Q: Which surface of the target does the binder cover? The target is leucyl-tRNA synthetase, or possibly one domain of it, and the starting design is a 78-residue minibinder.

Target: MSRQPSSETRALVLGRDEHRCQLCETYLRPGQWPGVSIHHRLLRSQGAGCAELHEASNLVSLCGTGTTGCHGWVHSHIERAKALGYLIPATDPRPPHEAPVYTSRHGWQLLDTDGQATPCPPPDRQPRRIPDPKEG

Starting design: MSLEEKVDKLMKESSEGKLSPSEVHERNPELFKEIADEVAKNIKKYGLTEKEVKALKSPSENIFVILAMIKPAIVLNQ

A: It covers a largely nonpolar patch formed by target helix residues C70, W73, A83 and L84, with C24 on a loop and Y102 on a strand. It also reaches the target's W33, S104 and the charged R20, E25, R29 and R80. All structures and changes in binding here come from computation, not experiment.

Q: The first design combines S14H and S15I in helix 1 with L76W in helix 5. Binder S14 grazes target T26, S15 hydrogen-bonds to target R20, and L76 rests on target A83 and L84. What happens?

A: The combination is predicted to impair binding, so the start remains the working design. No reliable pose emerges. Isoleucine lacks serine's hydroxyl and tryptophan needs more room than leucine, so either could contribute.

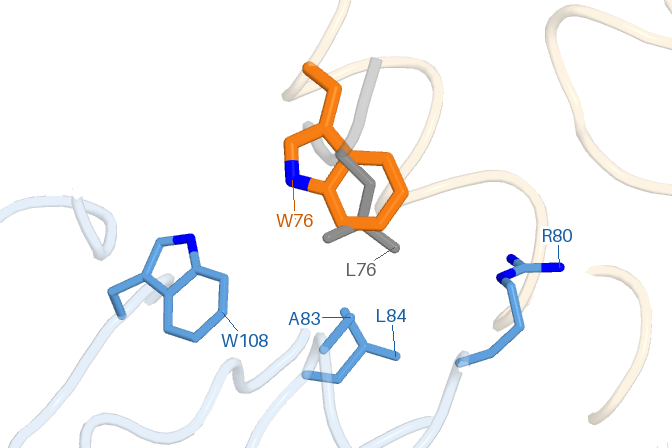
L76W overlaid on the earlier pose, with the old side chain gray, the new one orange and target R80, A83, L84 and W108 blue. In every panel, a dashed line is a polar contact in that particular model; the description keeps to bonds found in a majority of the models.

Q: What about E26K in helix 2, E61Q in a loop and A68G in helix 5? Neither glutamate has a steady target contact, while A68 sits against target C24.

A: Together they are predicted to improve binding, and all three enter the working design. Q61 now lies against target W33, G68 skims target L23, C24 and S104, and K26 finds no steady partner. A neutral amide may suit the tryptophan ring better than a charge does, though no substitution is isolated.

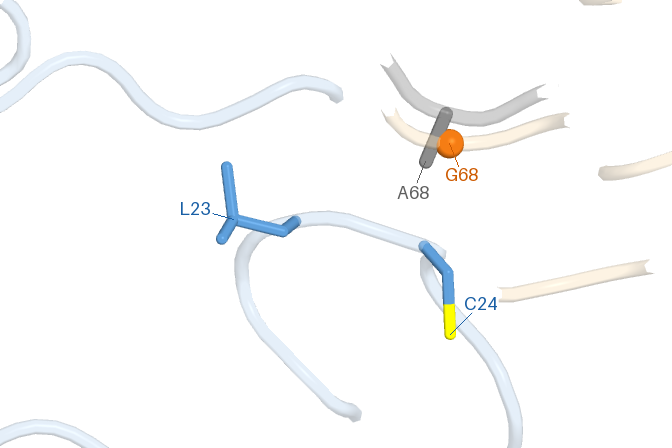
A68G beside target L23 and C24.

Q: Next come Y46P, G68I and M69L. Loop residue Y46 brushes target R80, G68 has those light contacts, and M69 in helix 5 leans on target L23 and W73.

A: This design is predicted to impair binding greatly, and its placement is uncertain. Isoleucine may crowd the target where glycine fits, but the proline or the loss of flexible methionine could also matter.

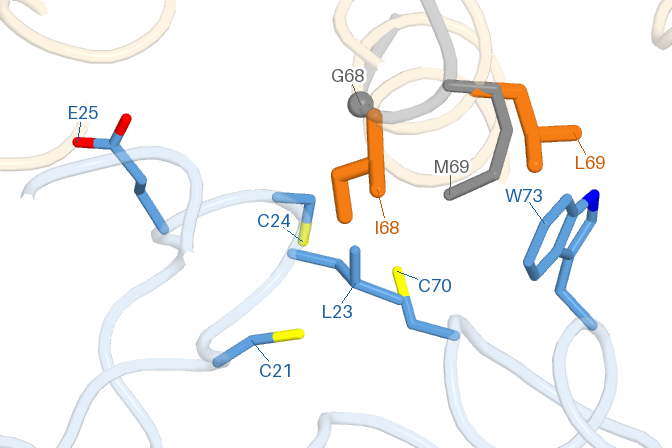
M69L and G68I overlaid on the earlier pose, near target L23, C24, C70 and W73.

Q: How do D8E and F64L fare? D8 in helix 1 sits near the like charge of target E25, and F64 in helix 5 contacts target C24.

A: The pair is predicted to improve binding and is carried forward. E8 has no steady contact, L64 only grazes target C24 and T26, and binder M69 gains target C70. Relief of charge repulsion is a plausible cause, as is an easier fit for the smaller leucine.

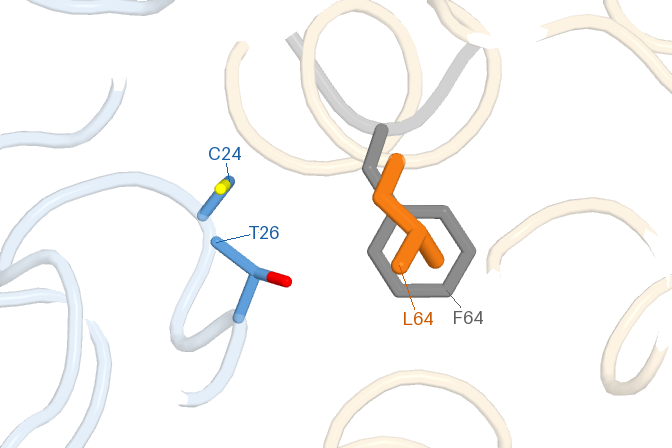
F64L with target C24 and T26.

Q: And M11F with A73Y? M11 in helix 1 lies across target C24 and E25, while A73 in helix 5 just reaches target R80.

A: These are predicted to impair binding severely. With no dependable pose, contacts cannot explain it, although both introduce rigid rings that may be hard to accommodate.

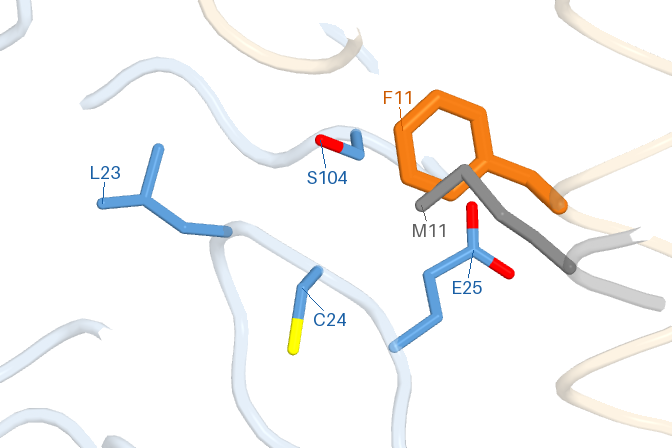
M11F near target L23, C24, E25 and S104.

Q: What does P72A do alone? The proline sits within helix 5, against target L84 and Y102.

A: It is predicted to improve binding greatly, and A72 joins the working design. Alanine keeps only the L84 contact, binder K71 adds a hydrogen bond to target S104, and binder M69 loses target C70. Proline cannot donate a backbone hydrogen bond, so replacing it probably lets the helix form more regularly and may position K71 better.

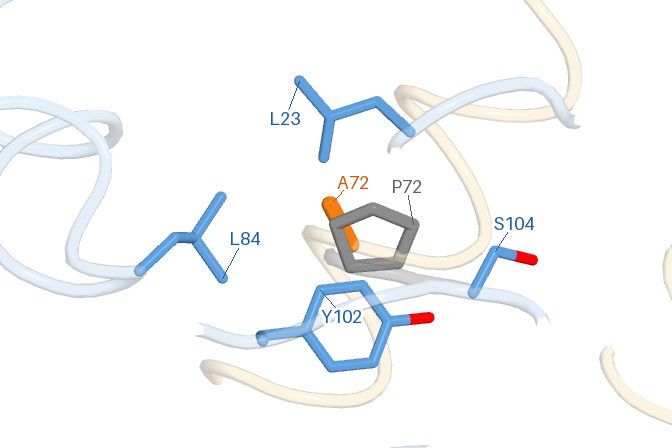
P72A among target L23, L84, Y102 and S104.

Q: Another design has K18W and G68N. Loop residue K18 now rests on target Y27, and G68 lightly touches target L23 and C24.

A: The pair is predicted to impair binding sharply. W18 contacts target Y27 and R29, N68 presses on target L23 and C24, and binder S15 switches its hydrogen bond from target R20 to E25. Fitting a polar amide into a tight, nonpolar spot may be costly, as may losing R20.

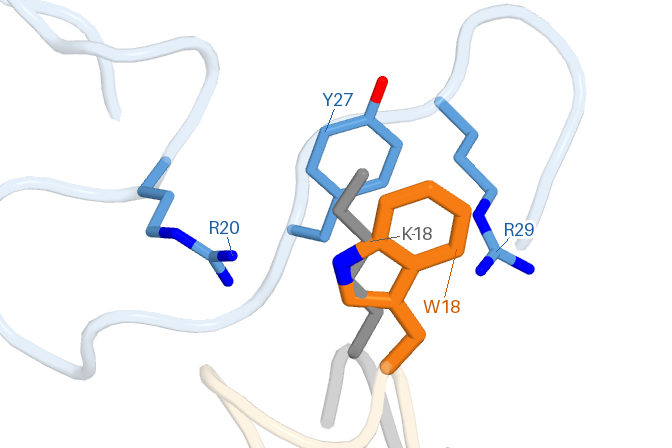
K18W with target R20, Y27 and R29.

Q: What of V65F and A72I, both in helix 5? V65 sits on target G69 and C70, and A72 on target L84.

A: They are predicted to impair binding by a wide margin. F65 adds target W73, and I72 adds target L23 and W73. However, binder Q61 and K71 each lose a hydrogen bond, to target W33 and S104, and binder V75 leaves target W108. The added bulk may prop the helix away from those partners.

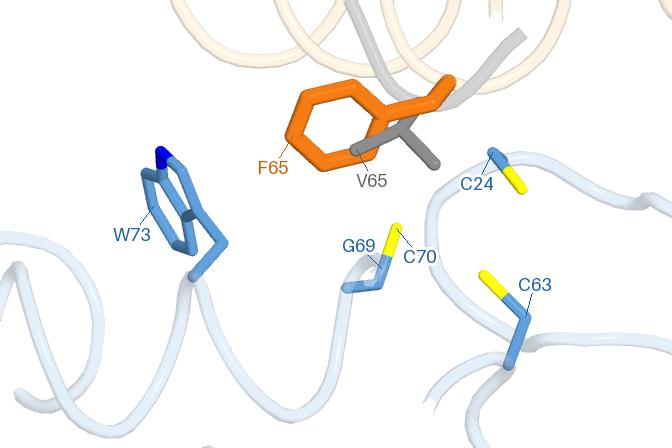
V65F beside target G69, C70 and W73.

Q: Consider K18D, N62E and L64G. K18 contacts target Y27, N62 in helix 5 brushes target W33, and L64 grazes target C24 and T26.

A: This set is predicted to impair binding. Salt bridges form from D18 to target R29 and from binder K71 to target E25, while E62 and G64 make only faint contact. Binder S15 loses its bond to target R20, and that loss or a helix loosened by glycine may outweigh the new charge pairs.

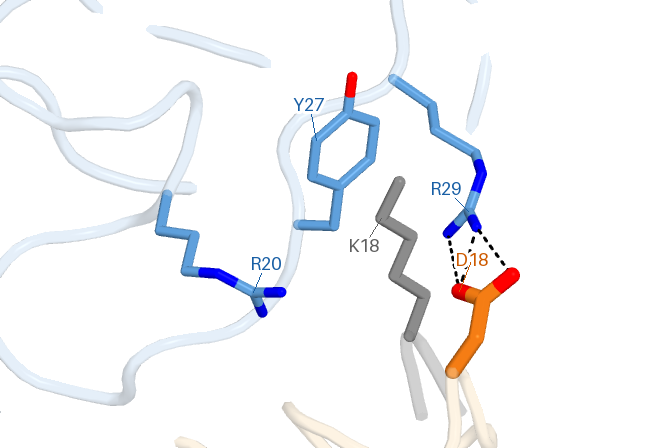
K18D with target R20, Y27 and R29.

Q: How about V65K and L76K? V65 meets target G69 and C70, and L76 lies along target R80, A83 and L84.

A: The two lysines are predicted to impair binding heavily, and no trustworthy pose results. Both put charge where nonpolar side chains meet the target, which is probably costly, and target R80 may repel K76.

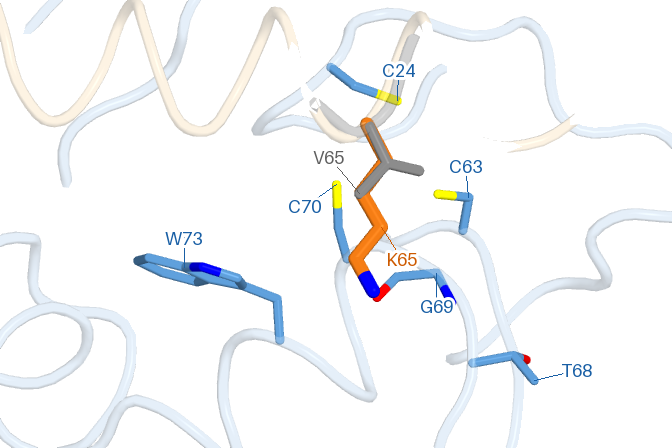
V65K overlaid on the earlier pose, near target G69, C70 and W73.

Q: And A72M by itself, where alanine touches target L84?

A: Binding is predicted to stay about the same, so the working design keeps alanine. M72 reaches target L23, L84 and Y102. Binder K71 gains target Y102 but loses its hydrogen bonds to target S104, and binder Q61 loses its bond to target W33. Extra packing and lost polar contacts seem to cancel.

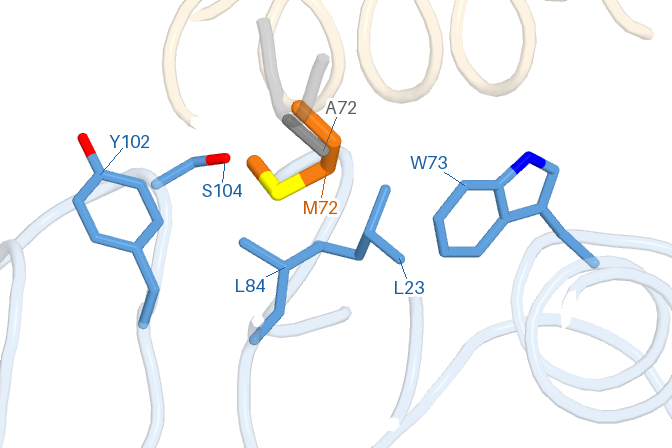
A72M among target L23, W73, L84, Y102 and S104.

Q: What follows from M11F with L64V? M11 covers target C24 and E25, and L64 skims target C24 and T26.

A: This pairing is predicted to impair binding strongly. F11 keeps methionine's partners, V64 settles on target C24, and binder K71 gains contact with target S104 and a salt bridge to target E25. These contacts do not explain the result. Phenylalanine's rigidity or valine's weaker preference for helices might.

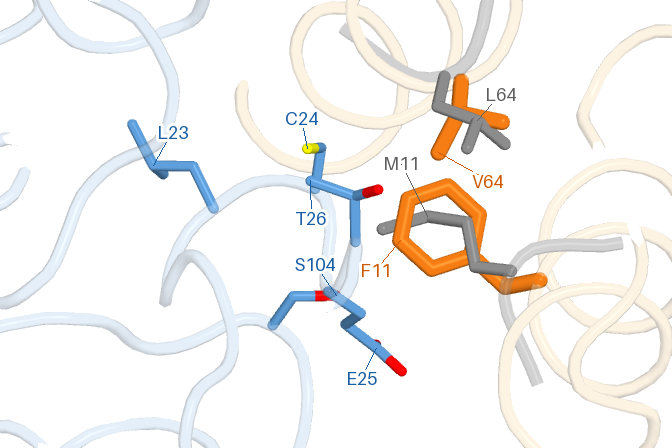
M11F and L64V with target C24, E25 and T26.

Q: Then there is S15Y alone. The serine hydrogen-bonds to target R20 through both backbone and side chain.

A: Tyrosine is predicted to impair binding. It keeps the backbone bond, lies against target R20 and R105, and hydrogen-bonds to R105. Other contacts appear elsewhere, but the side-chain bond to R20 goes, as do bonds from binder Q61 to target W33 and binder K71 to target S104. The small serine probably suits the overall fit better.

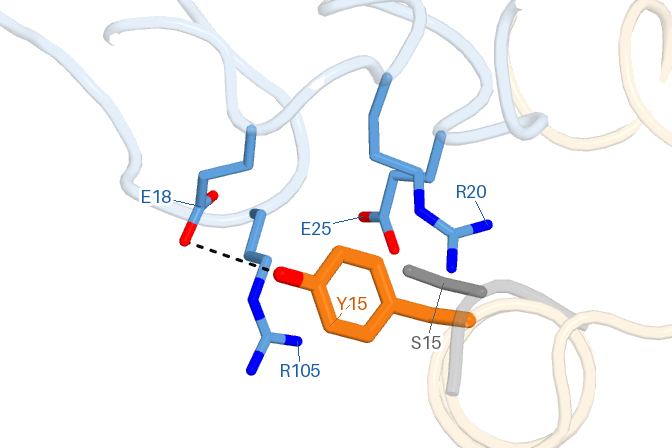
S15Y near target E18, R20, E25 and R105.

Q: What about M11H, Q61L and G68M? M11 contacts target C24 and E25, Q61 touches and hydrogen-bonds to target W33, and G68 grazes target L23 and C24.

A: Together they are predicted to impair binding. H11 keeps the same partners, and L61 stays on W33 without the hydrogen bond. M68 spreads over target L23, C24, C70 and W73, while binder A72 loses target L84. The missing bond or a lifted helix could be responsible.

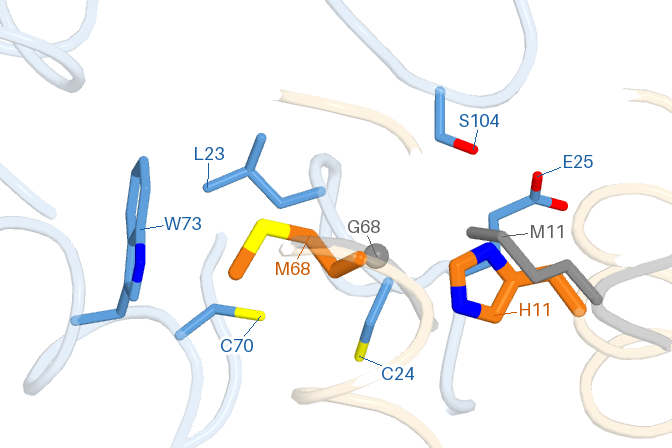
M11H and G68M with target L23, C24, E25, C70 and W73.

Q: Take L64V with L76W. L64 lightly meets target C24 and T26, and L76 rests on target R80, A83 and L84.

A: That design is predicted to impair binding greatly. V64 contacts target C24, and W76 trades target R80 for I130. Despite gains at target E25, binder S15 loses its bond to target R20 and binder V75 loses target W108. The large ring may unsettle the fit, though valine could share the blame.

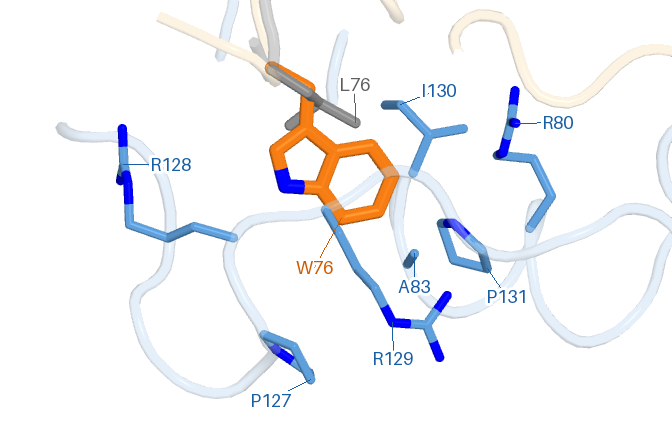
L76W near target R80, A83 and I130, with the old binder overlaid on the new pose.

Q: How do G47K and V65I compare with the working design? Loop residue G47 brushes target H77 and R80, and V65 sits on target G69 and C70.

A: They are predicted to impair binding severely. K47 touches target I130 and makes a backbone hydrogen bond to target R80, while I65 adds target W73. The binder shifts, and its Q61 loses the bond to target W33. Either larger side chain may push it out of place.

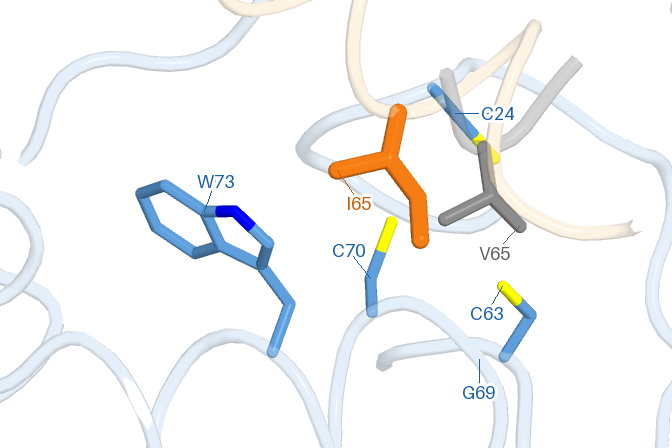
V65I beside target G69, C70 and W73.

Q: And M69S with A72R? M69 leans on target L23 and W73, and A72 on target L84.

A: These substitutions are predicted to impair binding. S69 hydrogen-bonds to target W73. R72 runs along target L23, W73 and L84 and bonds to the L23 backbone, while binder V75 loses target W108. The new polar bonds may not repay losing methionine's packing and placing charge in a nonpolar patch.

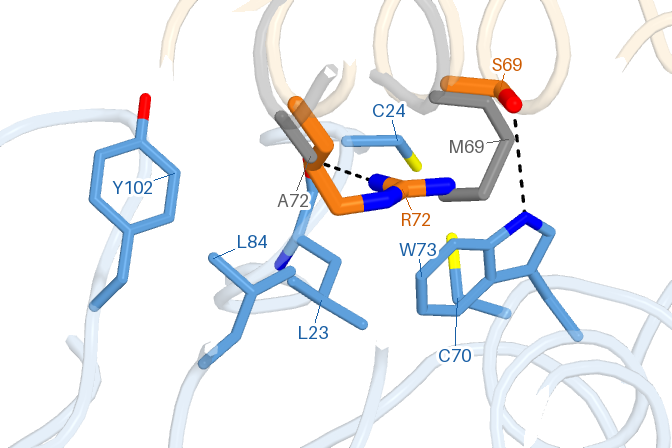
A72R and M69S with target L23, W73 and L84.

Q: What happens with M11T, N62L and G68V? M11 lies on target C24 and E25, N62 just reaches target W33, and G68 skims target L23 and C24.

A: The trio is predicted to impair binding sharply. The pose moves, leaving T11 with faint contacts, L62 on target W73, and V68 on target L23, Y102 and S104. Binder V65 loses target G69, and binder A72 loses target L84. Branched valine may act as a wedge, while threonine may be too short to replace methionine.

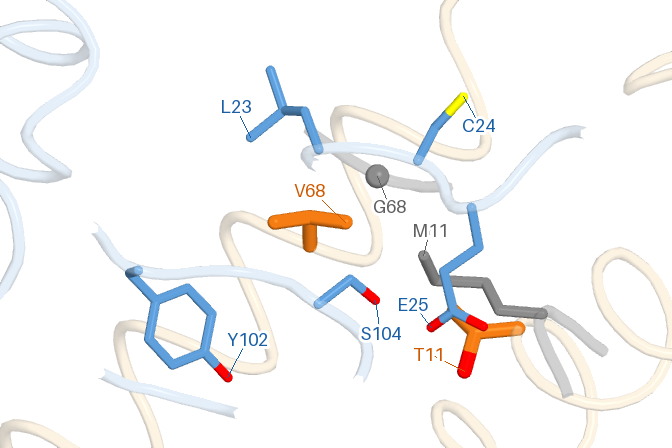
G68V and M11T near target L23, C24, E25, Y102 and S104.

Q: What about Y46F and A72K? Y46 grazes target R80, and A72 touches target L84.

A: This combination is predicted to impair binding greatly, with no reliable pose to inspect. A charge facing the nonpolar patch is a plausible cause, but the loss of tyrosine's hydroxyl cannot be excluded.

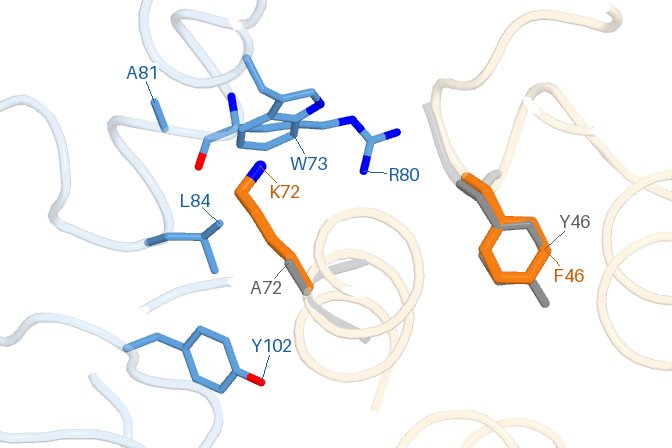
A72K and Y46F overlaid on the earlier pose, near target W73, R80, L84 and Y102.

Q: Which design comes out best overall?

A: The one carrying D8E, E26K, E61Q, F64L, A68G and P72A. It is predicted to improve binding greatly over the start, and its interface is modelled with confidence.

Final design: MSLEEKVEKLMKESSEGKLSPSEVHKRNPELFKEIADEVAKNIKKYGLTEKEVKALKSPSQNILVILGMIKAAIVLNQ

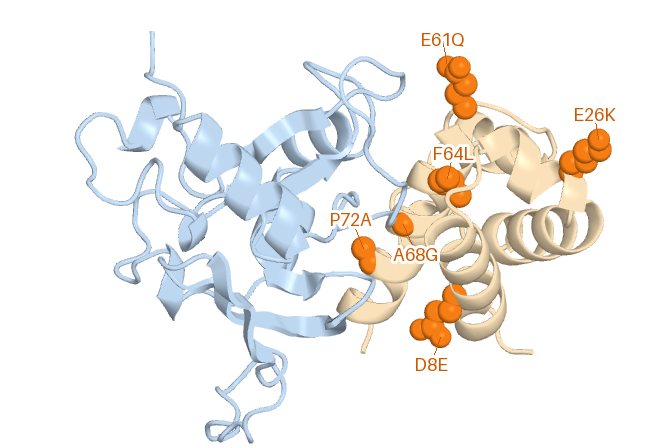
The final complex, with the target pale blue, the binder pale orange and side chains that differ from the start as orange spheres.

Q: So what does this target want from a binder?

A: The predictions favor a proline-free helix 5 with a moderately sized nonpolar face: V65 on target G69 and C70, M69 on target L23 and W73, A72 on target L84, V75 on target Y102 and W108, and L76 on target R80, A83 and L84. Replacing proline at 72 is the clearest single gain, and methionine serves about as well as alanine. Glycine appears preferable at 68, though it is never changed alone.

Around that face, they favor flexible M11 over target C24 and E25, K18 along target Y27, and hydrogen bonds from small S15 to target R20, neutral Q61 to target W33, and K71 to target S104. They disfavor tyrosine at binder position 15 and, on the evidence of combined substitutions, rings at 11, extra bulk at 65, 68 or 76, and charge on the nonpolar face. Added contacts often displace existing hydrogen bonds, and those trades bring no predicted gain.